Student: The target is a YgiT-type zinc finger protein from Chloroflexota: MICIVCREAYTTQSLTSIQFERDEFRAMVKKIPAQVCPACGESYLEEGIAEELLKRVQDIMAEGEMDVVLEYR

The starting nanobody, numbered sequentially along its chain, is: QVQLVESGGGLVQAGGSLRLSCAASESIFSFLAMGWFRQAPGPEREFVATIRTYNGKTYYRNSVKGRFTISRDNAKNTVYLQMNNMKPEDTAVYYCAAGLSLNLLEEDKAKYWGQGTQVTVSS

Predicted complex (target, then binder):
């Protein structure tokens, strides 16, 4: 797709990492499938991936884990 | 059901300031981004400012850069829009929005909407 932030390039399929932080809770989720703009670095997640990601992070918080590094898959 | 509740709208003189608030009924980790759109008399809601819930990265419409500041309070699940040096063209209904996009820049990417709050800038 054309990058909607910079409009200079088409995005490419890649992997990204997202760190979630709230108070003492930290979760780093690696290797998340994303479209990434090679010109400006903007990332785009499909809605299904975003939904699964957020559910997993909320589950980790509910289990009481405070500092986690995991891969998306 | 996620609810977004806006407050802080009203009447302000040109050059003045207002601060909008939007409280979410759920944790900010229920969304990847929150922010503000506005609708003047006319066709569409336009992007104003958004913030990523997990790292605080912000995006601004060019016409508001340097005048408006979006911020978040994670503990209160609340997003704020500080609007300074306001101009008559800022007059609109301002809507809080939240979604599952890392860059909530388009109306169709918003999953949840507030009721809207009127902001009027008089000359």

Tutor: All structures and effects on binding here are a model's predictions, not measurements.

Student: Binder L100, in CDR3, rests against target E47 and E51. How does L100→E change binding?

Tutor: It erodes predicted binding. No reliable pose emerges, plausibly because the two target glutamates repel a third.

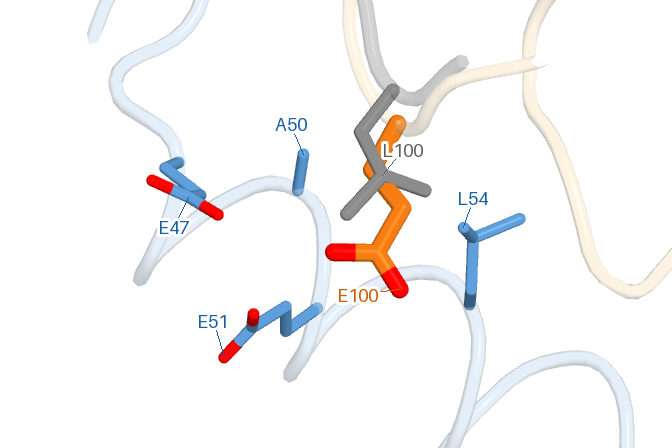
L100→E near target E47 and E51, with the old side chain gray, the new orange and target residues blue. These views use one predicted model apiece and draw its polar contacts as dashes; the text follows the consensus of the predictions, so the two can differ.

Student: In CDR1, F29 meets target R22, M61 and Q58, and S30 grazes L54 and Q58. In CDR3, N103 hydrogen-bonds to target E42 and S43 and lies against Y44. How would binding shift with F29→L, S30→N and N103→P?

Tutor: It would probably strengthen, making this the incumbent. L29 keeps only R22, P103 only Y44, and N30 still just grazes the target. Binder N55 and L102 gain hydrogen bonds to the backbone of target Q19 and L45, which may help, but no single replacement can be credited.

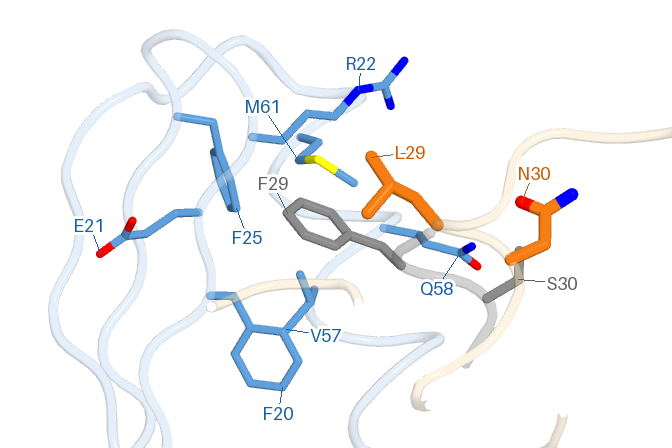
F29→L and S30→N near target R22, Q58 and M61.

Student: Binder Y54, in CDR2, contacts target F20, L54 and M61 and pairs backbones with E21. L100 touches target E51, and L105 touches I4. Is Y54→N with L100→W and L105→Q better, worse or a tie?

Tutor: Far worse, as predicted. W100 covers more of the target helix and Q105 keeps I4, but N54 exchanges its helix contacts and E21 bond for I18 and Q19. Losing the ring is a plausible cause.

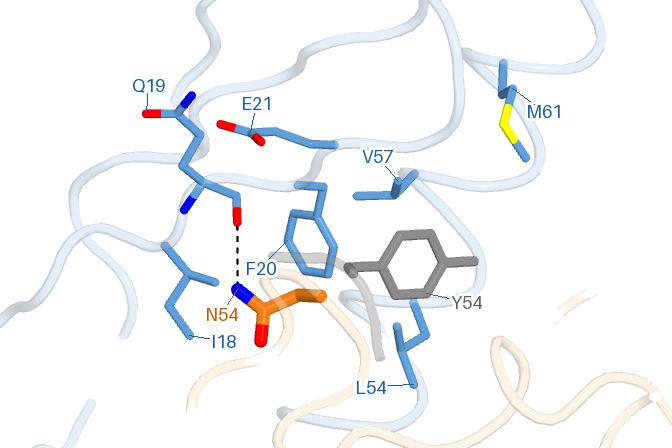
Y54→N among target F20, E21, L54 and M61.

Student: Binder L102 lies against target L45, and their backbones hydrogen-bond. What does L102→Y do?

Tutor: It lowers predicted binding. Tyrosine keeps both interactions and adds target I18, so the contacts don't explain the drop.

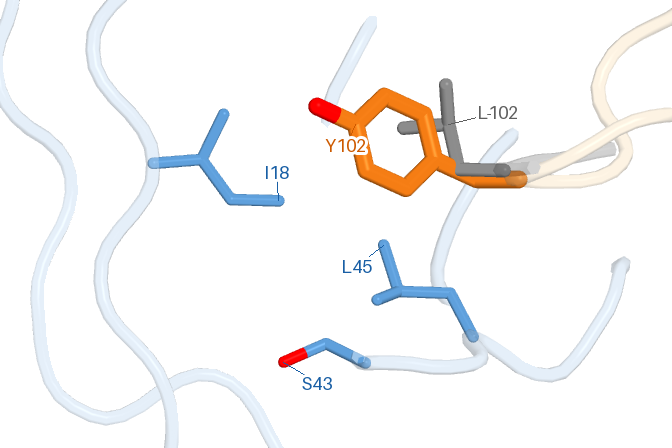
L102→Y beside target I18, S43 and L45.

Student: Binder L32 sits on target A50 and L54, Y59 meets V5 and hydrogen-bonds to E42, and L105 touches I4. What would L32→F, Y59→L and L105→F do together?

Tutor: Binding would likely weaken greatly. F32 reaches more hydrophobic residues and F105 keeps I4, but L59 loses E42, and binder Y54 loses target E21, L54 and M61. Those losses may outweigh the added packing.

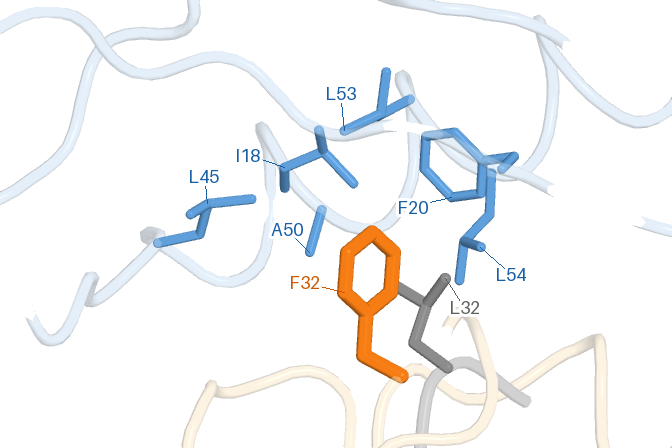
L32→F near target F20, L45, A50, L53 and L54.

Student: Binder L29 touches target R22, L32 touches A50 and L54, and L100 touches E51. How do you rate L29→F, L32→F and L100→Y?

Tutor: A predicted tie, so the incumbent stays. F29's backbone bonds to target Q58, F32 adds F20 and L53, and Y100 adds L54, while binder N55 loses Q19. More contact need not mean a better design.

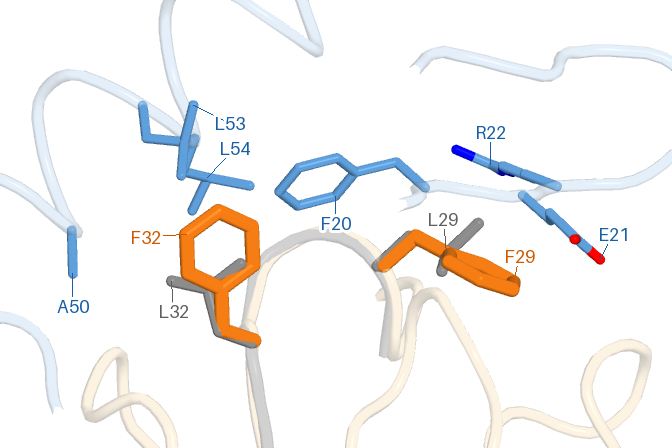
L32→F and L29→F near target F20, R22, L53 and L54.

Student: Binder N55 bonds to target Q19's backbone, L102 holds L45, and E106 touches I4. What is the effect of N55→S, L102→R and E106→L?

Tutor: Modelled binding declines. L106 keeps I4, but S55 has no stable partner, R102 trades L45 for I18, and binder Y54 loses E21. Binder K111 gains salt bridges to target E47 and E51, which apparently cannot make up for the lost backbone bonds.

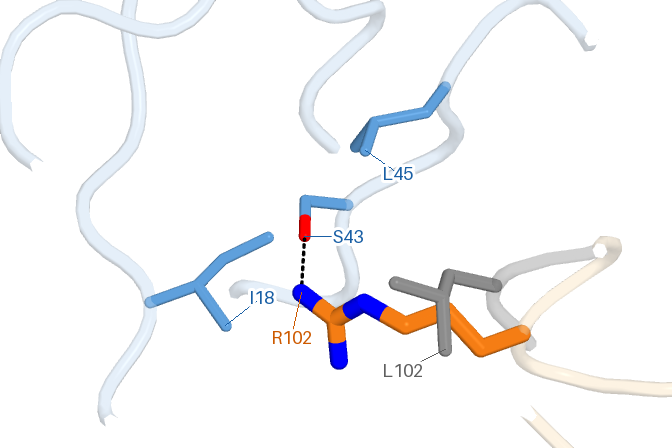
L102→R beside target I18, S43 and L45.

Student: Binder L29 touches target R22, L102 holds L45, and P103 leans on Y44. Where would L29→F, L102→Y and P103→N take binding?

Tutor: Probably upward, and this variant becomes the incumbent. F29 regains the Q58 bond, Y102 spans target I18 and L45, and N103 again bonds to E42 and S43's backbone, though binder N55 and K57 lose their links to Q19 and E42. L102→Y alone fared worse, so its value may depend on its neighbors. Only S30→N and L102→Y now differ from the start.

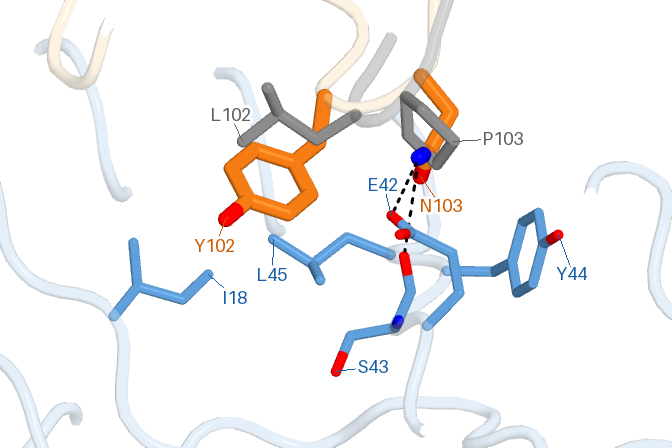
L102→Y and P103→N near target I18, E42, S43 and L45.

Student: Binder Y54 still contacts target F20, E21, L54 and M61. What is the verdict on Y54→H?

Tutor: Far worse in the prediction. H54 touches only I18 and F20, and binder F29 and N103 lose their bonds to Q58 and E42. A smaller, more polar ring seems unable to span the hydrophobic surface between strand and helix.

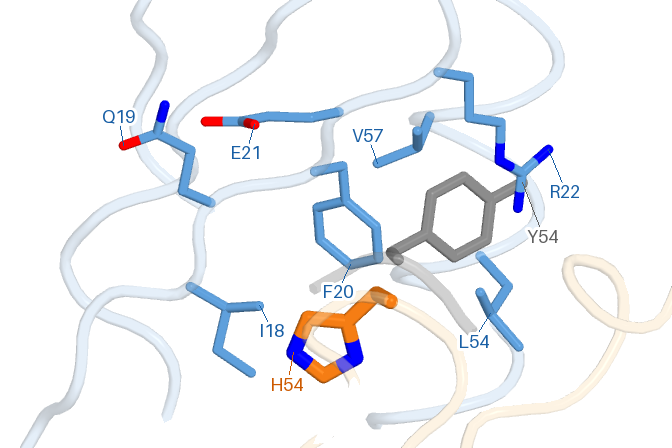
Y54→H among target I18, F20, E21 and L54.

Student: Binder F31, in CDR1, only brushes target L54. How does F31→Y affect binding?

Tutor: Predicted binding falls sharply. Y31 brushes the same residue, so the contacts offer no explanation. The hydroxyl might disturb the loop's own packing.

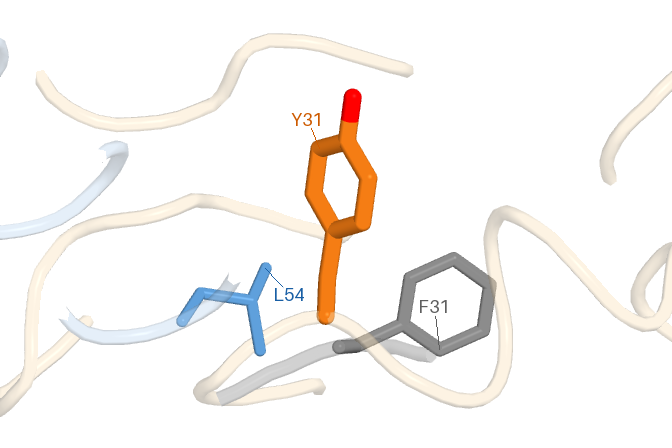
F31→Y near target L54.

Student: Binder Y102 lies on target I18 and L45. How would binding respond to Y102→N?

Tutor: It would likely weaken a great deal. N102 bonds to the backbone of target S43 and L45 but gives up the hydrophobic packing, and binder Y54 loses target L54 and M61. Polar bonds seem a poor substitute for covering this patch.

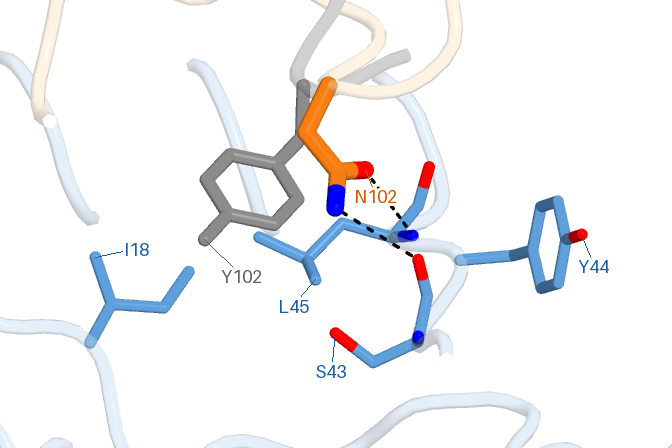
Y102→N beside target I18, S43 and L45.

Student: Binder F29 meets target R22 and Q58, Y59 meets V5 and E42, and L100 meets E51. Better, worse or tie for F29→P, Y59→W and L100→Y?

Tutor: Far worse, with no dependable pose predicted. Y100 appeared in the earlier tie, so suspicion falls more on proline constraining CDR1 or tryptophan displacing the hydroxyl that bonds to E42. Neither is isolated.

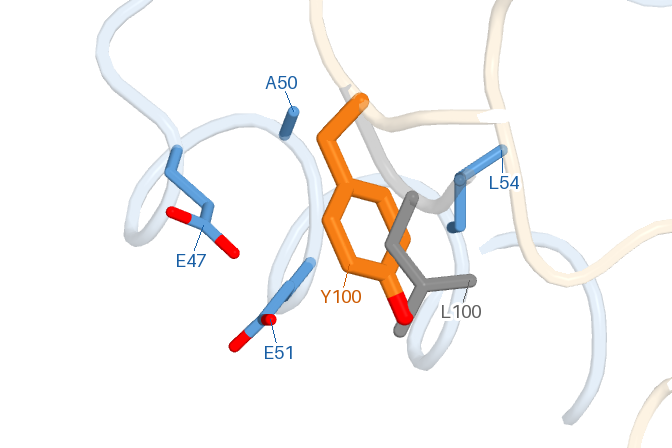
L100→Y near target E47, A50, E51 and L54.

Student: Binder N103 bonds to target E42 and S43 and rests on Y44. What does N103→G do to binding?

Tutor: It cuts predicted binding severely. Glycine scarcely reaches E42. Proline, present in an earlier incumbent, also lacked those hydrogen bonds, so losing the Y44 contact or loosening the loop may matter more.

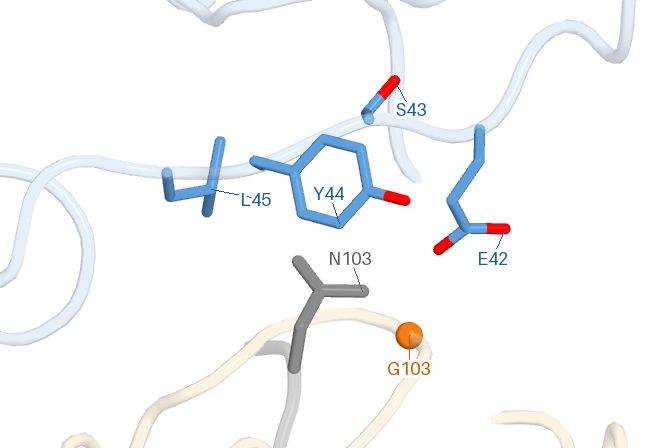
N103→G beside target E42, S43 and Y44.

Student: Binder N55, in CDR2, now only skims target Q19. How would binding shift with N55→Q?

Tutor: It would probably strengthen, and this is the new incumbent. Q55 hydrogen-bonds to Q19's backbone, presumably because the extra methylene brings its amide within reach. Binder K57 regains its salt bridge to target E42, while Y54 adds target R22 and Y102 adds S43.

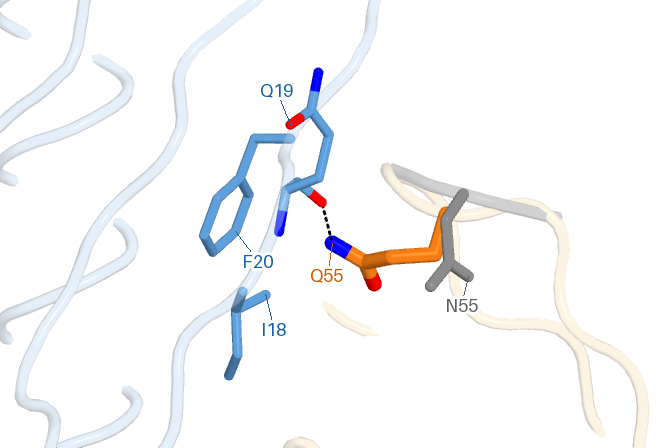
N55→Q beside target I18, Q19 and F20.

Student: Binder Y54 now contacts target F20, R22, L54, V57 and M61, with its backbone bonded to E21. How do you rate Y54→V?

Tutor: Far worse by prediction. The model finds no convincing pose. Valine is hydrophobic but short, which suggests this site needs tyrosine's size as well.

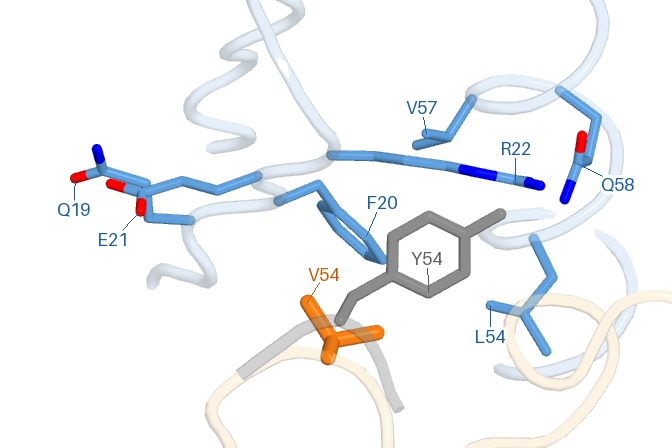
Y54→V among target F20, R22, L54 and V57.

Student: Binder N30 bonds to target Q58, S101 grazes E47, and Y102 covers I18, S43 and L45. What follows from N30→S, S101→R and Y102→E?

Tutor: Computed binding drops steeply. The pose moves, S30 loses the Q58 bond, R101 meets target Y44, and E102 only bonds to S43. Binder R52 and Y54 also lose their links to E42 and E21. A charge at the hydrophobic patch may be to blame, though the replacements cannot be separated.

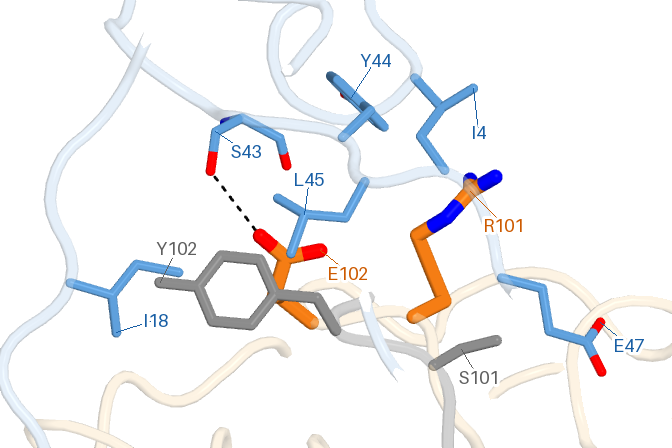
Y102→E and S101→R near target I18, S43, Y44 and L45.

Student: Which design is best overall?

Tutor: The one carrying S30→N, N55→Q and L102→Y, predicted to bind far better than the start, with a confidently modelled interface: QVQLVESGGGLVQAGGSLRLSCAASESIFNFLAMGWFRQAPGPEREFVATIRTYQGKTYYRNSVKGRFTISRDNAKNTVYLQMNNMKPEDTAVYYCAAGLSYNLLEEDKAKYWGQGTQVTVSS

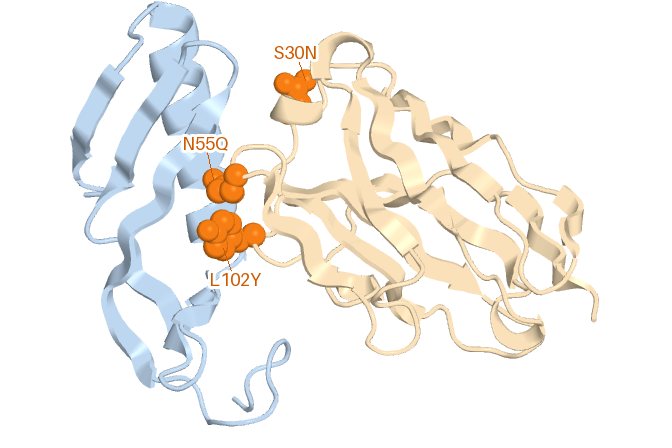
The final complex, target pale blue and binder pale orange, with side chains that differ from the start as orange spheres.

Student: What does this target want from a binder?

Tutor: The predictions favor two hydrophobic anchors. Binder Y54 spans target F20 and the helix residues L54, V57 and M61. Position 102 covers target L45, with tyrosine in the final design, though leucine did better alongside L29 and P103. Around these, binder F29 rests on target R22, L32 on A50 and L54, L100 on E51, and L105 and E106 on I4.

They also favor amides at the edges: binder N30 for target Q58, Q55 for Q19's backbone, and N103 for E42 and S43's backbone. Binder R52, K57 and Y59 supply further charged and polar partners for target E42.

They disfavor smaller residues at binder position 54, small polar or charged ones at 102, glutamate at 100, glycine at 103 and tyrosine at 31. Added aromatic bulk at 32 and 100 shows no predicted benefit in the combinations tried, and K111's salt bridges to target E47 and E51 reappear only in variants that fare worse.